Student: What is the starting design, and how does it sit on its target?

Tutor: It is a nanobody against a Bacteroidota protein containing a co-chaperone DjlA N-terminal domain. Every structure and binding effect here is computed, not measured.

Target: MSTSPKGRSIKLEHFANLVALAYSDNFLDEQEQAFLSERAEEYGLPADEVQKLIKTADELKFIVPLNEEEKEEQLSDIVYMAMIDGDVHEKEYQLCLAIAEKLGFRKKDLDYVIELTKKLWS

Starting nanobody: QVQLQESGGGLVQAGGSLRLSCVASGRTYHILAMVWFRQAPGKERKFVAAIIRRHTRSAESVKGRFTISRDNAKNTVHLQMNSLKPEDTAVYYCHSDDFRNRASYWGKGTQVTVSS

Numbering runs sequentially along each chain, without an antibody scheme. The site is mostly helical. In CDR2, the binder's Arg53, Arg54 and His55 meet the target's acidic Glu72, Glu73 and Asp77, while binder Ile52 and Arg57 rest on target Leu120. In CDR3, binder Phe99 lies against target Glu72, Phe105, Asp109, Tyr112 and Val113.

Student: What do R54H, R57F and F99S do together?

Tutor: They are predicted to weaken binding, so the start remains the incumbent, our running best. The binder's Arg54 salt bridges, Arg57 hydrogen bond and Phe99 packing all change at once. With no reliable pose for the variant, no single replacement can be blamed.

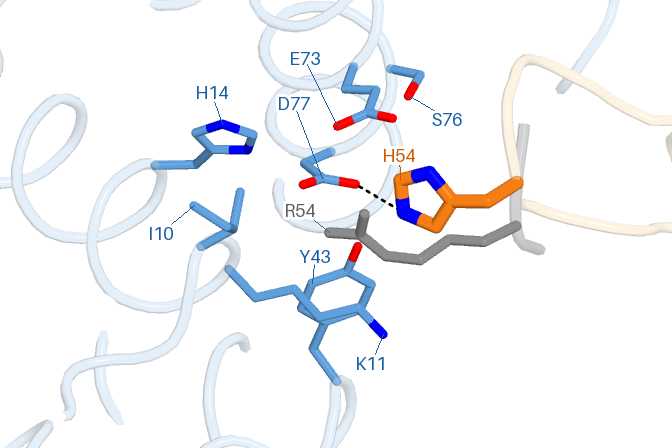
R54H near target Glu73 and Asp77, with the old side chain gray, the new one orange and target residues blue. Dashes in these pictures mark polar contacts in a single prediction; the discussion ignores those that don't recur across predictions.

Student: And F99K alone?

Tutor: Predicted binding is weaker, and the incumbent stays. The variant cannot be placed confidently, but a charged lysine probably suits the greasy surface of target Phe105 and Val113 less than phenylalanine does.

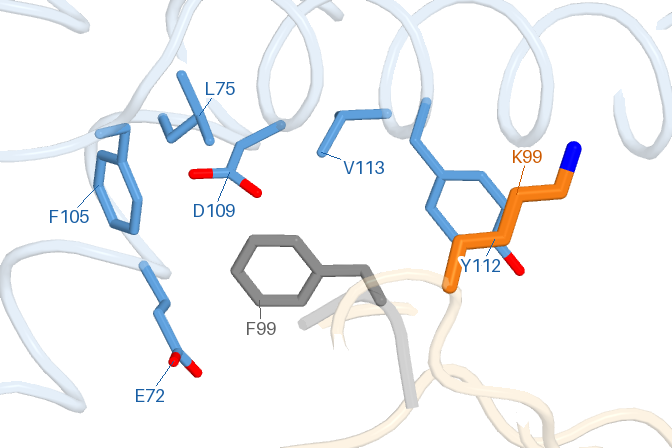
F99K, laid onto the earlier pose, among target Phe105, Tyr112 and Val113.

Student: What about V35F, R54K and D97Y?

Tutor: Predicted affinity decreases, so none is kept. In the incumbent, Val35 has no steady contact, Arg54 pairs with target Glu73 and Asp77, and Asp97 hydrogen-bonds to target Tyr112. Two new aromatic rings might crowd the interface, but without a trustworthy pose the cause is unresolved.

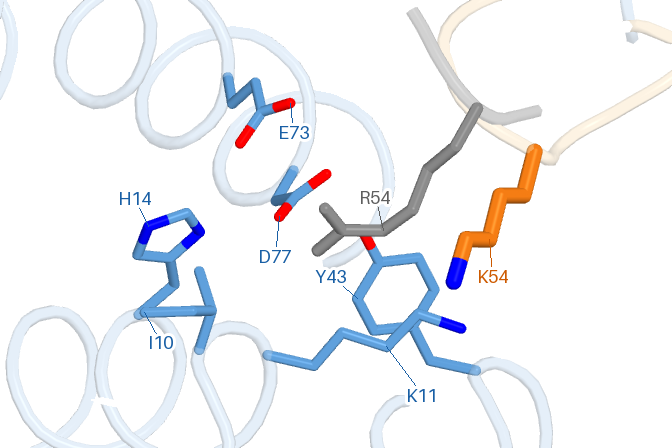
R54K near target Glu73 and Asp77.

Student: How does D98Q fare?

Tutor: Predicted binding is essentially unchanged, and it is not adopted. The binder's Asp98 has no consistent contact, and glutamine only grazes target Tyr112. Binder Phe99 also loses touch with target Asp109.

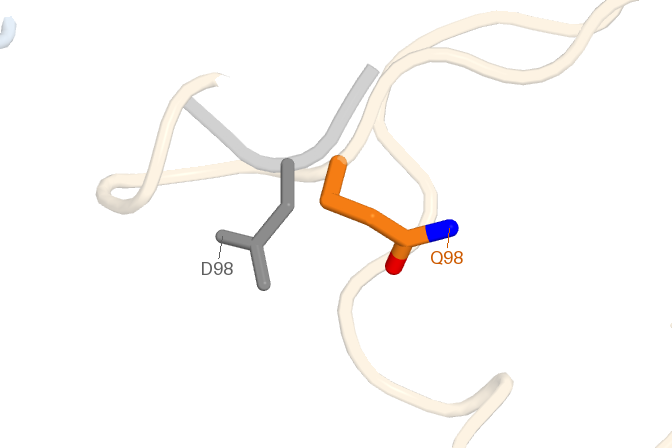
D98Q, with no target residue close enough to draw.

Student: What happens with R102Y?

Tutor: It is predicted to strengthen binding and joins the incumbent. The binder's Arg102 forms a salt bridge with target Asp109 but sits near the like-charged target Arg106. Tyrosine hydrogen-bonds to both and packs against target Lys108 and Tyr112, so it plausibly relieves repulsion while keeping polar contacts. Binder Arg100 switches its salt bridge from target Glu68 to Asp109.

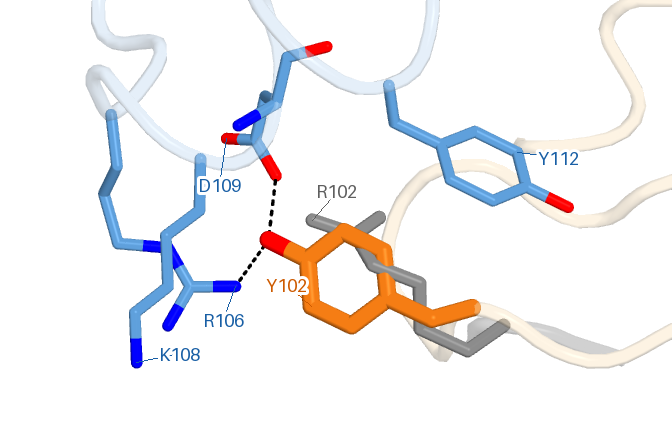
R102Y beside target Arg106, Lys108, Asp109 and Tyr112.

Student: And A103D?

Tutor: Predicted affinity stays about level, so alanine remains. Either residue merely brushes target Tyr112, while binder Arg100 swings back to target Glu68.

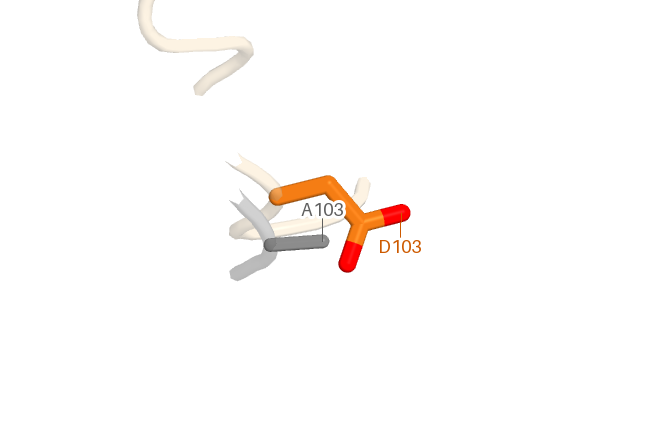
A103D, with no target residue in drawing range.

Student: What does D98Q do with the binder's Tyr102 in place?

Tutor: Predicted binding is improved, and the replacement is carried forward. The backbone of binder Gln98 hydrogen-bonds to target Tyr112, which trades contacts with binder Asp97 and Phe99 for one with Leu32. Binder Lys74 gains a salt bridge to target Glu69, and Arg100 moves from target Asp109 to Glu68. Since the same replacement is neutral in the starting design, its effect seems to depend on the surrounding loop.

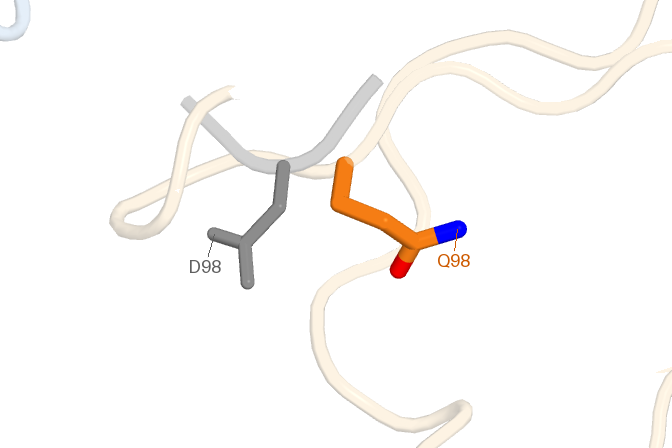
D98Q, with no target residue near enough to show.

Student: What about R53E, R57N and F99L together?

Tutor: Predicted affinity increases, and all three enter the incumbent. The binder's Leu99 stays hydrophobic and keeps target Glu72, Phe105 and Asp109, exchanging Leu75 and Val113 for Tyr112. Binder Asn57 preserves arginine's hydrogen bond to the target Leu120 backbone and its packing on Trp121. Binder Glu53 gives up a salt bridge and sits near like-charged target Glu72 and Glu73, and Gln98 loses its hydrogen bond. These contacts do not explain the gain, and no replacement can be credited alone.

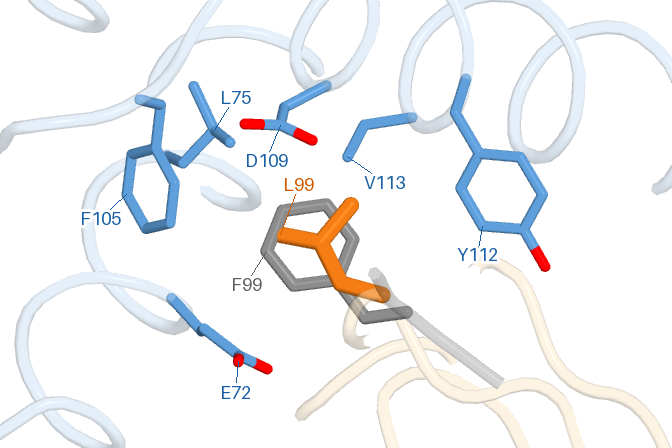
F99L among target Glu72, Phe105, Asp109 and Tyr112.

Student: Does R100Y matter?

Tutor: It leaves predicted binding much the same and is set aside. The binder's Arg100 no longer has a steady partner on the target, and tyrosine finds none either.

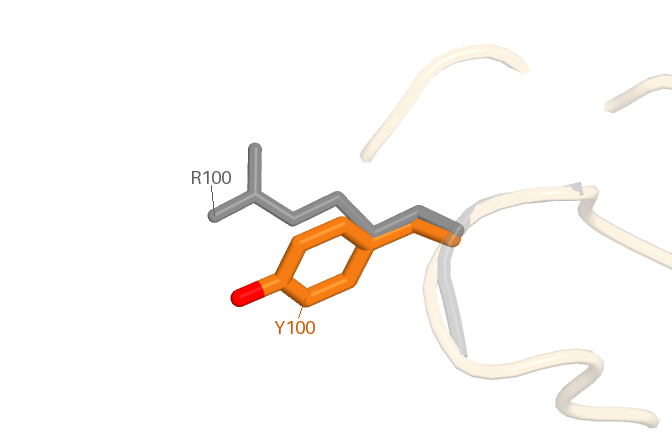
R100Y, with no target residue close enough to draw.

Student: And E53Q?

Tutor: Predicted binding is about unchanged, so glutamate stays. Glutamine removes the like-charge pairing with target Glu72 and Glu73 while still packing on Glu73 and Ser76. That repulsion apparently costs little.

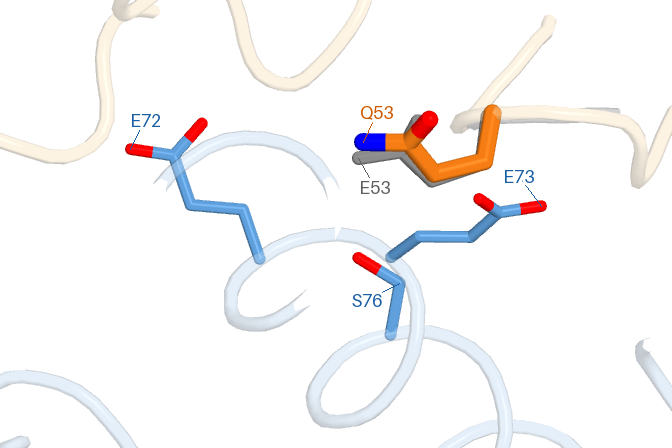
E53Q beside target Glu72, Glu73 and Ser76.

Student: How does R54F compare?

Tutor: It is expected neither to help nor to hurt, and arginine is retained. The salt bridge to target Asp77 disappears, and phenylalanine only skims target Glu73. The bridge therefore looks dispensable in this design.

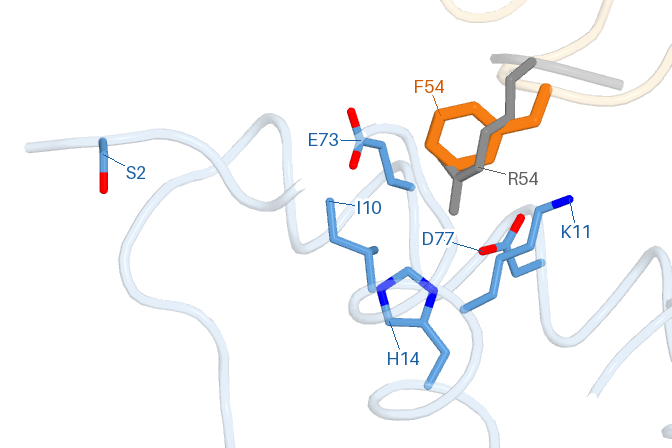
R54F near target Glu73 and Asp77.

Student: What about E53P?

Tutor: Predicted affinity holds roughly steady, leaving the incumbent in place. Proline also packs on target Glu73 and Ser76. Binder His30 gains a hydrogen bond to target Glu72, while binder Ile52 loses target Thr117, among other shifts that may offset one another.

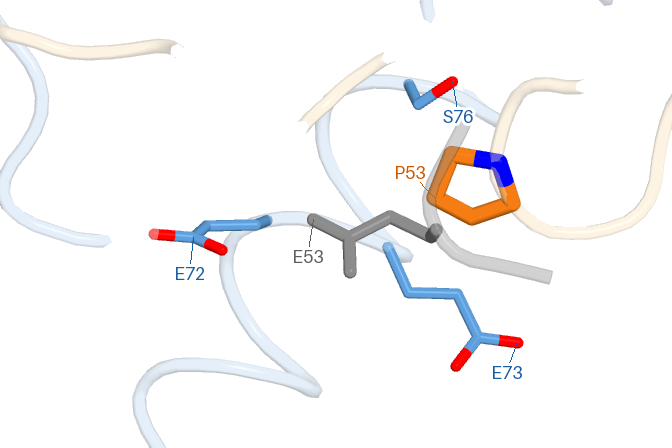
E53P beside target Glu72, Glu73 and Ser76.

Student: What does D97S do?

Tutor: Predicted binding hardly changes, and aspartate stays. The incumbent's Asp97 hydrogen-bonds to target Tyr112 and packs on Leu116, whereas the shorter serine only just reaches them. Binder Tyr102 also loses its bond to target Arg106. Neither hydrogen bond appears essential.

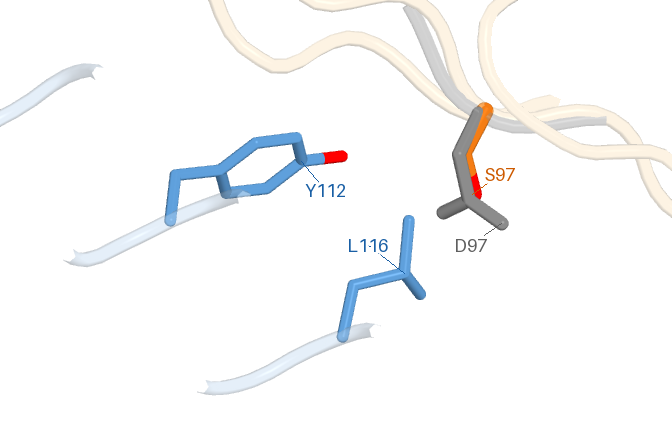
D97S near target Tyr112 and Leu116.

Student: And T56V?

Tutor: There is no clear change in predicted binding, so it is not kept. Threonine and valine are similar in shape, and each makes only glancing contact with target Trp121.

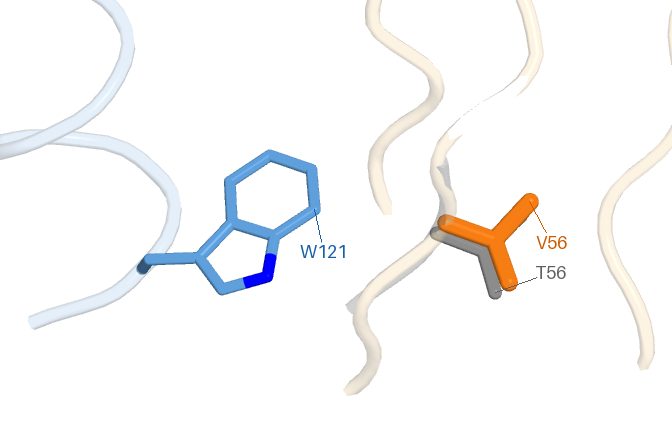
T56V near target Trp121.

Student: How does N101T fare?

Tutor: Predicted affinity is similar, and asparagine remains. Neither residue engages the target steadily, although contacts of the binder's His30, Leu32 and Leu99 shift.

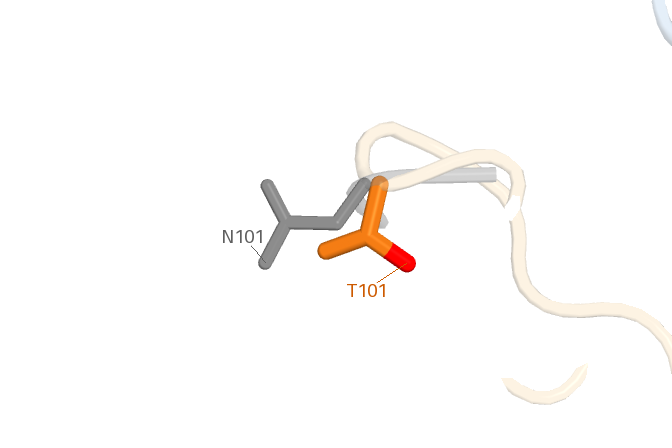
N101T, with no target residue in drawing range.

Student: What happens with I52L?

Tutor: It is expected to help, and it becomes part of the incumbent. Leucine keeps isoleucine's packing on target Leu116, Leu120 and Trp121 but loses Thr117, and binder Phe47 leaves target Leu120. Leucine branches farther from the backbone and may fit this hydrophobic patch better, though the contacts alone do not show why.

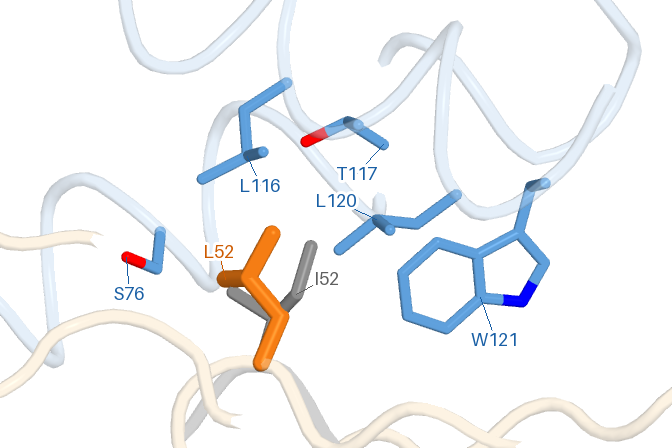
I52L against target Leu116, Thr117, Leu120 and Trp121.

Student: Which design is best overall?

Tutor: The one carrying I52L, R53E, R57N, D98Q, F99L and R102Y. Its predicted binding is far stronger than the start's, with moderate confidence in the modelled interface.

Final nanobody: QVQLQESGGGLVQAGGSLRLSCVASGRTYHILAMVWFRQAPGKERKFVAAILERHTNSAESVKGRFTISRDNAKNTVHLQMNSLKPEDTAVYYCHSDQLRNYASYWGKGTQVTVSS

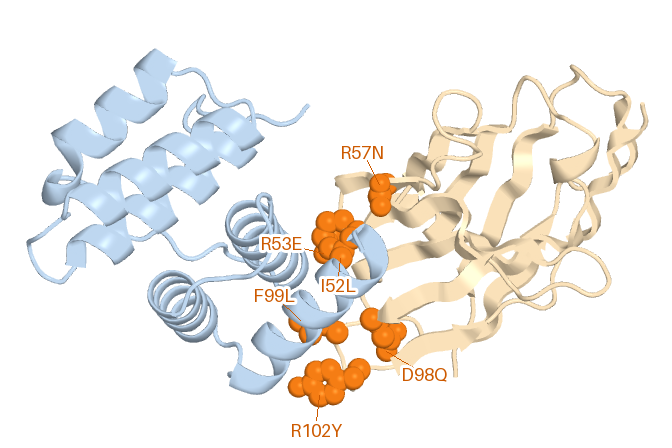
The final complex, target pale blue and binder pale orange, with side chains that differ from the start as orange spheres.

Student: So what does this target want from a binder?

Tutor: The predictions favor hydrophobic cover for target Leu116, Leu120 and Trp121, supplied by binder Leu52 with Leu32, Val35 and Ala50. They favor a hydrophobic residue at binder position 99, against target Phe105 and Tyr112, and tyrosine over arginine at 102, where the target mixes positive and negative charges. Glutamine at 98 is favored once that tyrosine is present.

Binder His55 bonding to target Asp77 and a polar residue at 57 reaching the target Leu120 backbone persist from start to finish, though neither is tested alone. Binder positions 53, 54, 56, 97, 100, 101 and 103 tolerate the single replacements tried, so pairing every target acid with a positive charge looks unnecessary. The predictions argue against lysine at 99 and against the combinations R54H, R57F, F99S and V35F, R54K, D97Y.